# Substitutions in a minibinder against a VapC family toxin

The target is a type II toxin-antitoxin system VapC family toxin.

Target sequence: MTPFLLDHSALLALGAGHRQLSWLVVAAAEGRAIGHVPALCLSAAEAERKGIGEHVASLPGLEVEPLDLTAALDAGALAGGGTDWQITHAVHLARPSAEWPTGRSVVSLMPDRYEGTGVDPIDPDDI

Starting binder sequence: MEEKLKEYLKKEVTSEDFIGILKILLELFDENEDDEEKVKEVFETGFDTIEKLKKVDPFAYNQLKDFLIYNLEEESPEIQEEITKKYLDN

A model of the two together, with the target as the first chain:
Amino acid sequence: MTPFLLDHSALLALGAGHRQLSWLVVAAAEGRAIGHVPALCLSAAEAERKGIGEHVASLPGLEVEPLDLTAALDAGALAGGGTDWQITHAVHLARPSAEWPTGRSVVSLMPDRYEGTGVDPIDPDDI
Amino acid sequence: MEEKLKEYLKKEVTSEDFIGILKILLELFDENEDDEEKVKEVFETGFDTIEKLKKVDPFAYNQLKDFLIYNLEEESPEIQEEITKKYLDN
């Protein structure tokens, strides 16, 4: 089961009542999906909507992925190269790794921001 | 399914009920999207149910309220006006 990474646009849409993202959260709570939240994306959402971070962190089935040293350095390199800082952590976490050999799928309402990153995000309307 | 939502009206509601309420609302909207009378009933029961969260978990309350508003935007102007007047105008 490939995890979904929810970027800040997806988090804000979920908080605003987006129907398909609401179904995704229900599925994650029931163990039918895996939902991950990059910590920088949570921070970006919190900056726009106060309180959303604590709420998302309390939802069963969603796990916040920390910004560890490797992620911080990669996110910084991506930002320095012109990638929007708000998506850098999601791009990093989407890449194949030992834990996720095929990577993770990013869910986003801002696909144009991922152009050139190697990430092709899923539109939440298409879930 | 509406009966399952009304069960929350009879009990103490906490933050732990958020996912269950959201799921039932999602199912009810899917099941009744072509039945105007039933859809209106879903909104009425939904707003009554989430009110029980307002003091206990204001963020969850607001998220469920925004979810109801999101779904209301897909309804006829008559339903939108009636529900807005009853639950959202204050």
């Amino acid at each position: 089961m490939t995890p979904f990474l929810l970027d800040h646009s997806a988090l804000l849409a979920l908080g605003a009542g987006h129907r398909q993202l609401s179904w995704l959260v229900v599925a994650a709570a029931e163990g039918r999906a895996i939902g991950h939240v990059p910590a920088l994306c949570l921070s970006a959402a919190e900056a726009e909507r106060k309180g959303i971070g604590e709420h998302v962190a309390s939802l069963p089935g969603l796990e916040v992925e920390p910004l560890d040293l490797t992620a911080a350095l990669d996110a910084g390199a991506l930002a320095g190269g012109g990638t929007d800082w708000q998506i850098t952590h999601a791009v990093h976490l989407a890449r194949p790794s030992a834990e996720w050999p095929t990577g993770r799928s990013v869910v986003s309402l801002m696909p144009d921001r991922y152009e050139g990153t190697g990430v092709d995000p899923i539109d939440p309307d298409d879930i | 399914m509406e009966e399952k939502l009304k069960e929350y009206l009879k009990k103490e509601v906490t933050s732990e009920d958020f996912i269950g309420i959201l799921k039932i609302l999602l199912e009810l909207f899917d099941e009744n999207e072509d039945d105007e009378e039933k859809v209106k009933e879903v909104f009425e029961t939904g707003f009554d149910t989430i009110e029980k969260l307002k003091k206990v978990d204001p963020f969850a309350y607001n998220q469920l309220k925004d979810f109801l508003i999101y779904n209301l935007e897909e309804e006829s102007p008559e339903i939108q006006e009636e529900i807005t007047k009853k639950y959202l105008d204050n």

All structures and binding effects described here are computed predictions, not measurements.

## 1. Leu22Lys

Leu22, in the binder's second helix, packs against target Ser22 and Val26. Replacing it with lysine is predicted to weaken binding greatly. The lysine hydrogen-bonds to Ser22 but loses Val26, and binder Phe59 parts from target Gly51 and Ile52. One likely cause is the cost of placing a charge in a nonpolar contact.

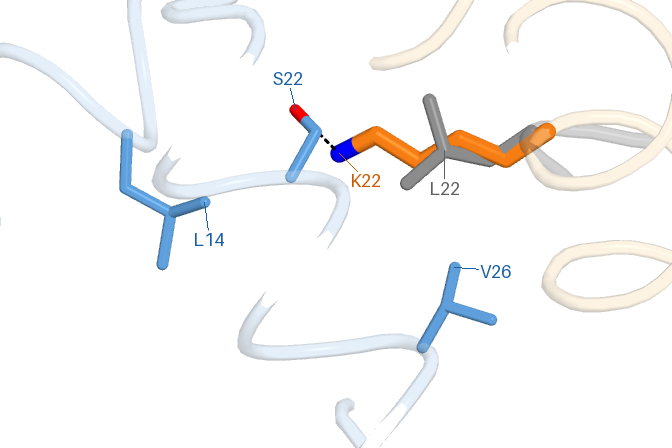
Leu22Lys near target Leu14, Ser22 and Val26, with the old side chain gray, the new one orange and target residues blue. Each close-up shows one of several predicted models, with close polar atoms joined by dashes; only those that persist from model to model count as bonds in the text.

## 2. Gln63Asn

Gln63, in the binder's fourth helix, hydrogen-bonds to the target's Leu14 backbone and His55 and rests against Gly15 and His55. Gln63Asn appears beneficial to predicted binding. Asparagine keeps this hydrogen bonding and extends it to the Gly15 backbone, suggesting that the shorter amide fits the site better. This mutant becomes the parent sequence, the design on which further substitutions are made and judged.

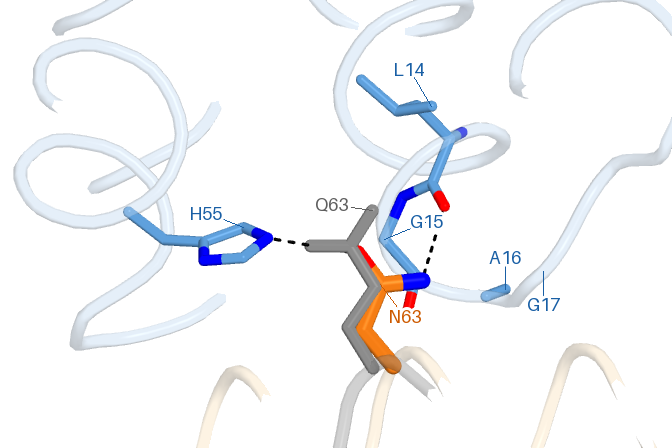
Gln63Asn with target Leu14, Gly15 and His55.

## 3. Asn71Ala

Asn71, further along the binder's fourth helix, hydrogen-bonds to target Arg19. Following Asn71Ala, the target is expected to be bound better than by the parent sequence. Alanine makes no steady target contact, so the contacts do not explain the gain, though its greater helix propensity may help. The substitution is carried forward.

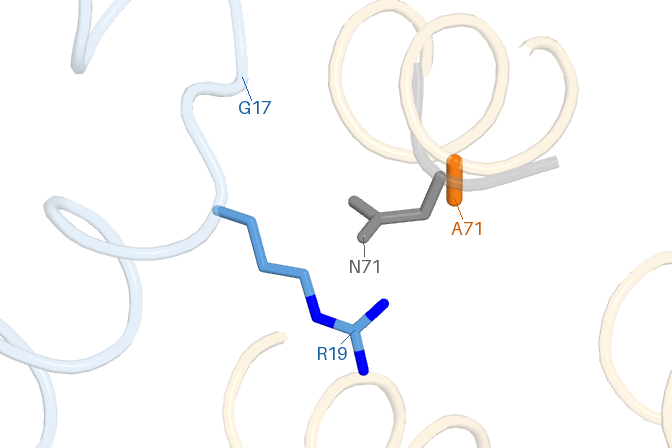
Asn71Ala with target Gly17 and Arg19.

## 4. Asp66Asn

Binder Asp66 lies against target Ala16 and, in the starting design, also forms a salt bridge with target Arg49. The charge-removing substitution Asp66Asn weakens modelled binding. Asparagine keeps Ala16 and hydrogen-bonds to the target's Gly15 backbone, while binder Asn63 loses its own bond there. Competition for that backbone, or the loss of negative charge near Arg49, may be responsible. Asp66 is retained.

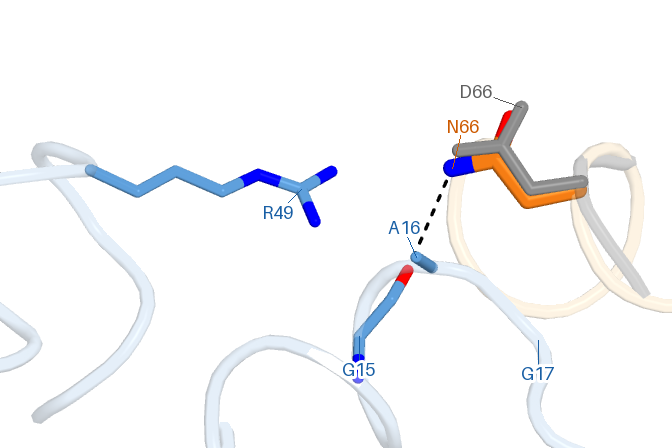
Asp66Asn with target Gly15, Ala16 and Arg49.

## 5. Asp57Asn

Asp57 sits in a binder loop and has no steady contact with the target. Asp57Asn appears inconsequential for predicted binding. Asparagine also stays clear of the target, which probably explains why the charge matters little here. The parent sequence is unchanged.

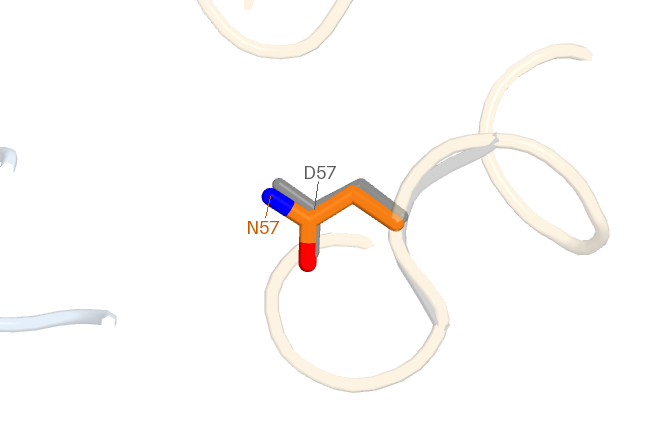
Asp57Asn, with no target residue near enough to be drawn.

## 6. Asp30Lys

Asp30, in the binder's second helix, forms a salt bridge with target Arg19. Following Asp30Lys, the target is expected to be bound about as well as by the parent sequence. The bridge disappears and lysine only grazes target Trp23. Tolerance of a charge reversal suggests that this ion pair contributes little. The substitution is not adopted.

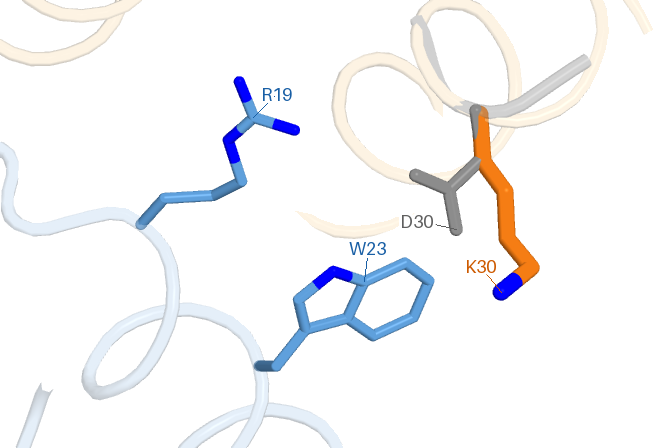
Asp30Lys with target Arg19 and Trp23.

## 7. Leu22Gln

Binder Leu22, which contacts target Ser22 and Val26, is changed to glutamine. This polar but uncharged substitution sharply weakens computed binding. Glutamine keeps only Val26, and binder Phe18 and Ile19 lose target His55 and Leu59, respectively. Together with the lysine mutant, this suggests that polarity is unfavorable here even without a charge.

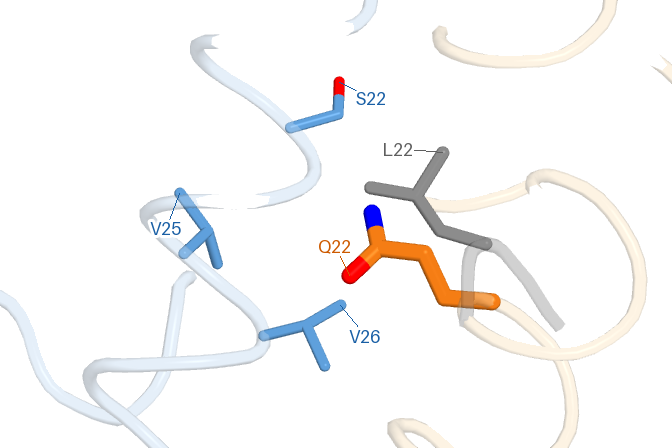
Leu22Gln with target Ser22, Val25 and Val26.

## 8. Ile19Val

Ile19, in the binder's second helix, packs against target Ala29, Leu59 and Pro60. Ile19Val appears to make little difference to predicted binding. Valine keeps Pro60 and touches Val26 in place of Ala29 and Leu59, so a smaller branched hydrophobe seems adequate for this nonpolar patch. The parent sequence keeps Ile19.

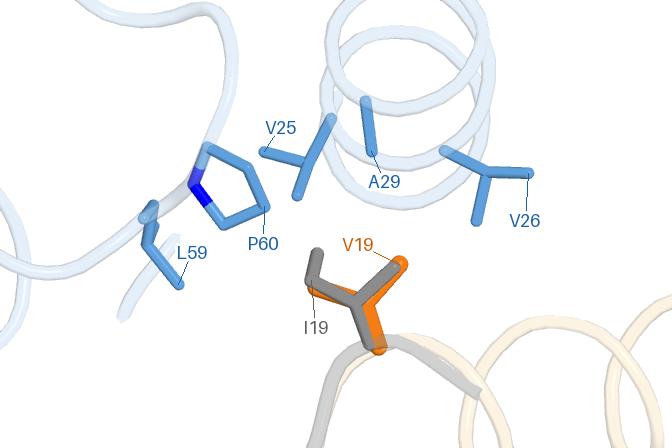
Ile19Val with target Val26, Ala29, Leu59 and Pro60.

## 9. Leu26Lys

Binder Leu26 rests against Ser22 and Trp23 on a target helix. Following Leu26Lys, the target is expected to be bound far worse than by the parent sequence. The mutant cannot be placed reliably on the target, so its contacts are unknown. Loss of hydrophobic packing on Trp23, and a positive charge near target Arg19, are plausible causes.

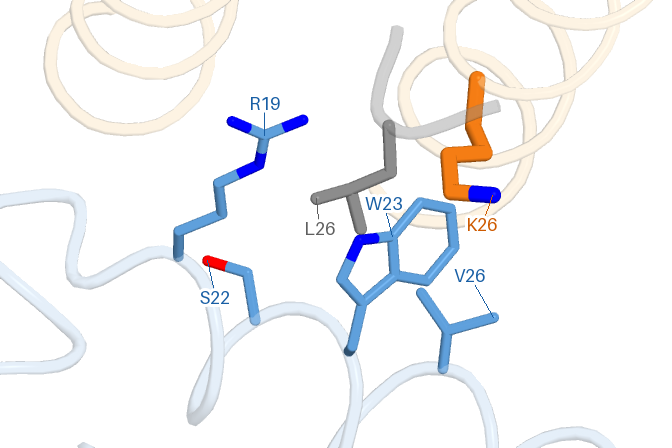
Leu26Lys with target Arg19, Ser22, Trp23 and Val26.

## 10. Glu74Gln

Glu74, in the binder's fourth helix, makes no steady target contact in the parent sequence. Neutralizing it with Glu74Gln weakens predicted binding. Glutamine makes no steady contact either, so direct interactions do not account for the result. A longer-range attraction to target Arg19 may be lost, and Glu74 is retained.

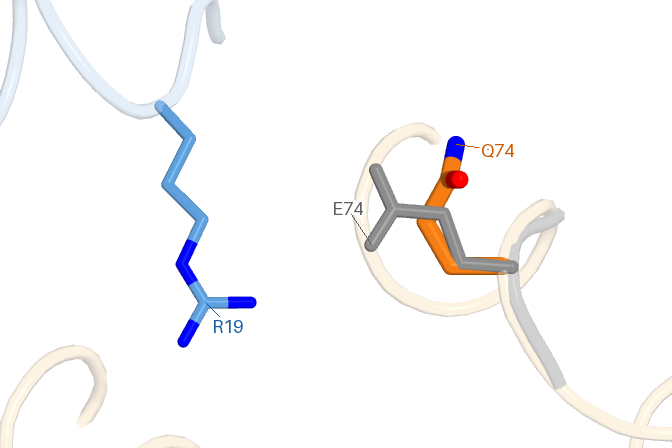
Glu74Gln with target Arg19.

## 11. Asn63Phe

Binder Asn63 hydrogen-bonds to target His55 and to the backbone of Leu14 and Gly15. Asn63Phe appears highly detrimental to modelled binding. The ring packs against target Leu14 and Leu59 but cannot replace the hydrogen bonds, and binder Phe18 and Phe59 lose target His55 and Arg49, respectively. Its bulk probably displaces the surrounding interface.

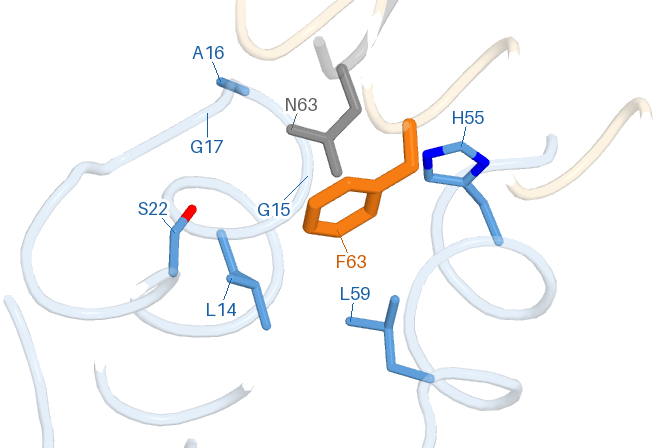
Asn63Phe with target Leu14, Gly15, His55 and Leu59.

## 12. Ala60Tyr

Ala60, in the binder's fourth helix, makes only marginal contact with target His55. Following Ala60Tyr, the target is expected to be bound much more weakly than by the parent sequence. Tyrosine reaches target Pro60, but neighboring binder Phe59 loses target Arg49 and Ile52, and binder Ile19 loses target Leu59. The position likely has too little room for a large ring.

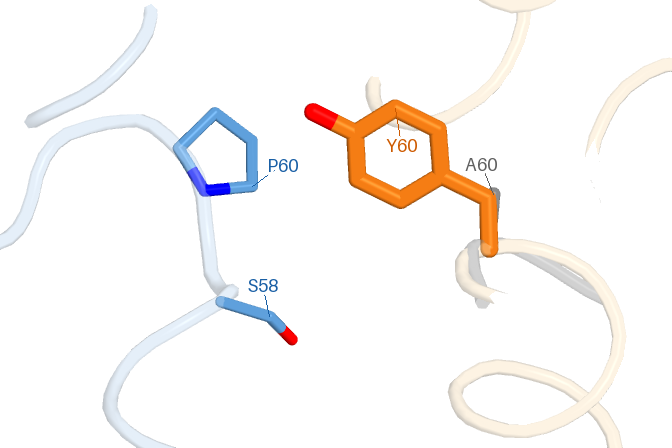
Ala60Tyr with target Ser58 and Pro60, the old binder superimposed on the new pose.

## 13. Asp66Glu

Binder Asp66, which packs against target Ala16, is lengthened to glutamate. This charge-preserving substitution leaves predicted binding essentially as it is. Glutamate keeps Ala16 and forms a salt bridge with target Arg49. Since both acids fare better than asparagine, negative charge may matter more than a direct ion pair. Asp66 stays in the parent sequence.

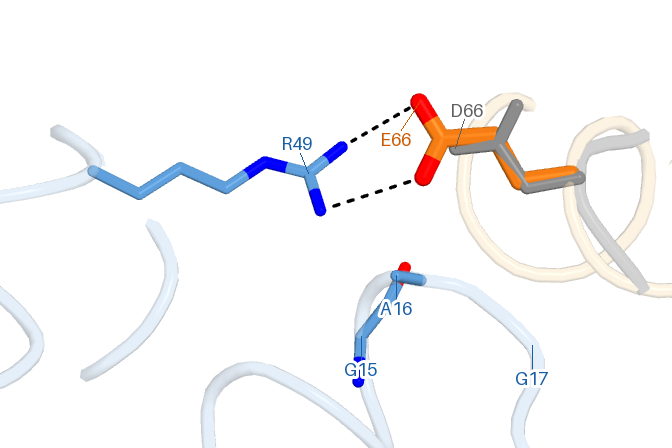
Asp66Glu with target Ala16 and Arg49.

## 14. Leu22Ile

Binder Leu22, against target Ser22 and Val26, is exchanged for its isomer. Leu22Ile appears inconsequential for computed binding. Isoleucine touches only Ser22, whereas the much poorer glutamine mutant keeps Val26. Nonpolar character therefore seems more important here than any particular contact. Leu22 is retained.

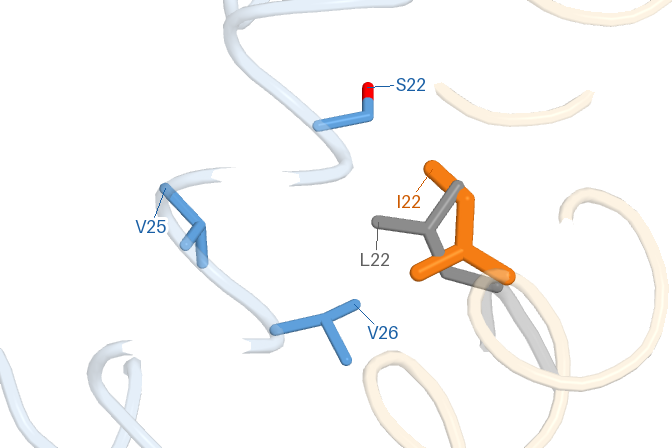
Leu22Ile with target Ser22, Val25 and Val26.

## 15. Phe67Val

Phe67, in the binder's fourth helix, packs against target Gly17, Arg19 and Ser22. Following Phe67Val, the target is expected to be bound better than by the parent sequence. Valine touches only Gly17, while binder Tyr70 gains contact with target Gly17, His18 and Arg19. The smaller nonpolar side chain may let the tyrosine settle onto this stretch of the target. This mutant becomes the parent sequence.

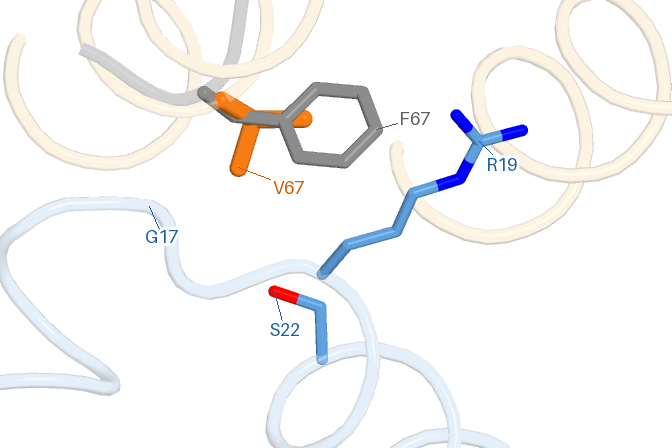
Phe67Val with target Gly17, Arg19 and Ser22.

## 16. Asn63Phe with Val67 present

Binder Asn63 still hydrogen-bonds to target Leu14, Gly15 and His55, now with valine one helical turn away. The aromatic substitution Asn63Phe greatly weakens predicted binding in this background too. Phenylalanine packs against target Leu14, His55 and Leu59, but the hydrogen bonds are lost, and binder Phe18 and Phe59 again part from target His55 and Arg49. A smaller neighbor apparently does not make the ring acceptable.

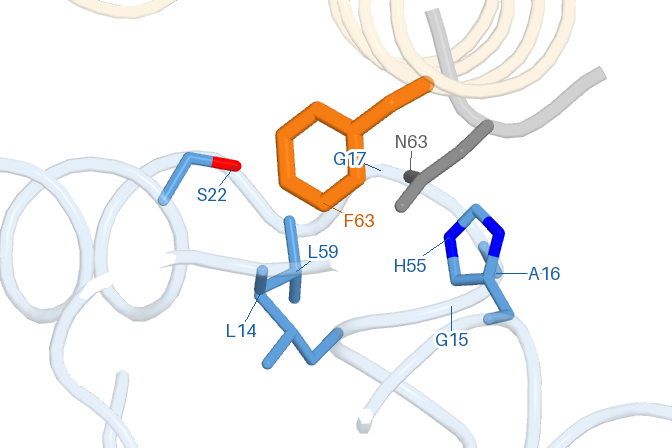
Asn63Phe in the Val67 background, with target Leu14, Gly15, His55 and Leu59.

## 17. Val67Lys

Binder Val67 rests against target Gly17. Val67Lys appears strongly detrimental to predicted binding. Lysine keeps that contact and hydrogen-bonds to the target's Leu14 backbone, but binder Asn63 loses both its packing and its hydrogen bond with target Gly15. The long, charged side chain probably intrudes on the site that Asn63 occupies.

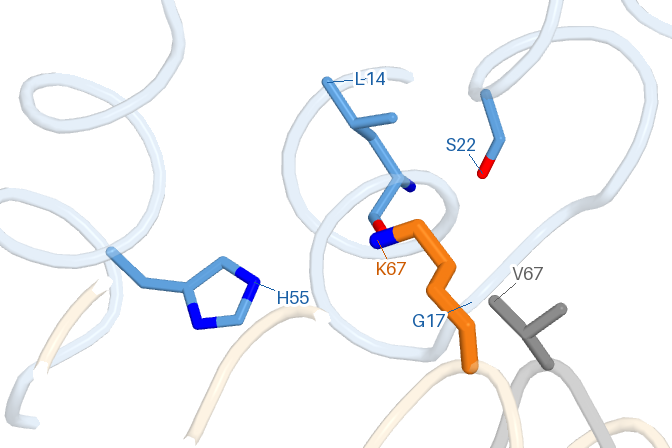
Val67Lys with target Leu14, Gly17, Ser22 and His55.

## 18. Asn63Arg

Binder Asn63, bonded to the target's Leu14 and Gly15 backbone and to His55, is replaced by arginine. Following Asn63Arg, the target is expected to be bound far worse than by the parent sequence. Arginine hydrogen-bonds to His55 and packs against it but loses the backbone bonds. As with phenylalanine, binder Phe18 and Phe59 lose target His55 and Arg49, suggesting that the site rejects bulk even when it is polar.

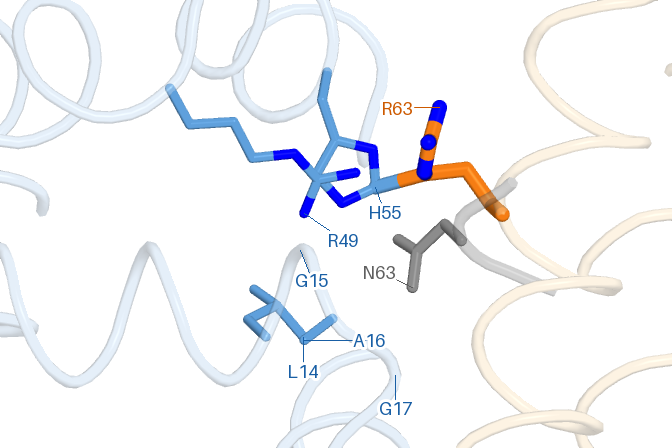
Asn63Arg with target Leu14, Gly15, Arg49 and His55.

## 19. Lys23Gln

Lys23, in the binder's second helix, packs against target Val26 and Glu30 and forms a salt bridge with the latter. The neutralizing substitution Lys23Gln leaves modelled binding about the same. Glutamine keeps Val26 and hydrogen-bonds to Glu30, so a neutral polar partner seems sufficient. The substitution is not adopted.

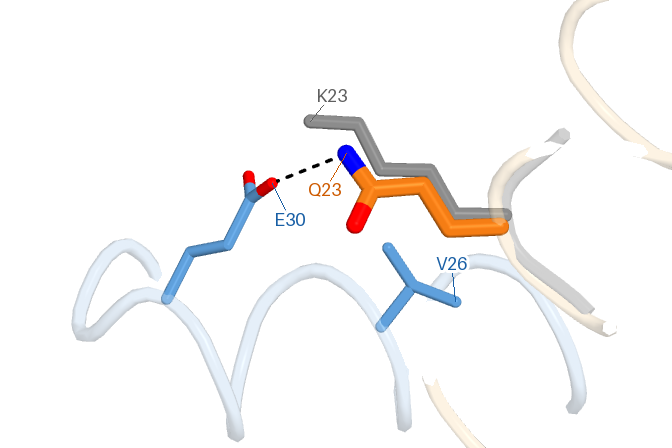
Lys23Gln with target Val26 and Glu30.

## Final design

The best design is Gln63Asn/Phe67Val/Asn71Ala. It is predicted to bind far better than the starting design, and its interface is modelled with confidence.

Final binder sequence: MEEKLKEYLKKEVTSEDFIGILKILLELFDENEDDEEKVKEVFETGFDTIEKLKKVDPFAYNNLKDVLIYALEEESPEIQEEITKKYLDN

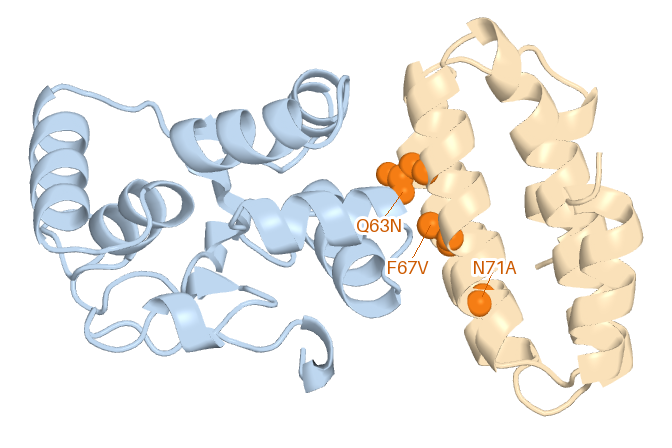
The final complex, with the target pale blue, the binder pale orange and the side chains changed by Gln63Asn/Phe67Val/Asn71Ala as orange spheres.

## What the predictions favor

On the binder's second helix, the predictions favor nonpolar side chains: leucine or isoleucine at 22 and leucine at 26, facing the target helix that carries Ser22, Trp23 and Val26, and isoleucine or valine at 19, against target Pro60. Binder Phe18 and Phe59 flank target His55. Neither is substituted here, but their contacts erode in many of the poorest mutants.

On the fourth helix, compact side chains are favored. Asparagine at 63 bonds to the target's Leu14 and Gly15 backbone and to His55, valine at 67 lies on target Gly17 with binder Tyr70 packed alongside, and alanine suits 60 and 71. Negative charge is preferred at binder position 66, near target Arg49, and at 74, where glutamate forms a salt bridge with target Arg19 in the final model. The charges at binder positions 23, 30 and 57 appear individually dispensable.

The predictions argue against polar residues at binder position 22, lysine at 26 or 67, bulky side chains at 60 or 63, and neutral amides at 66 or 74.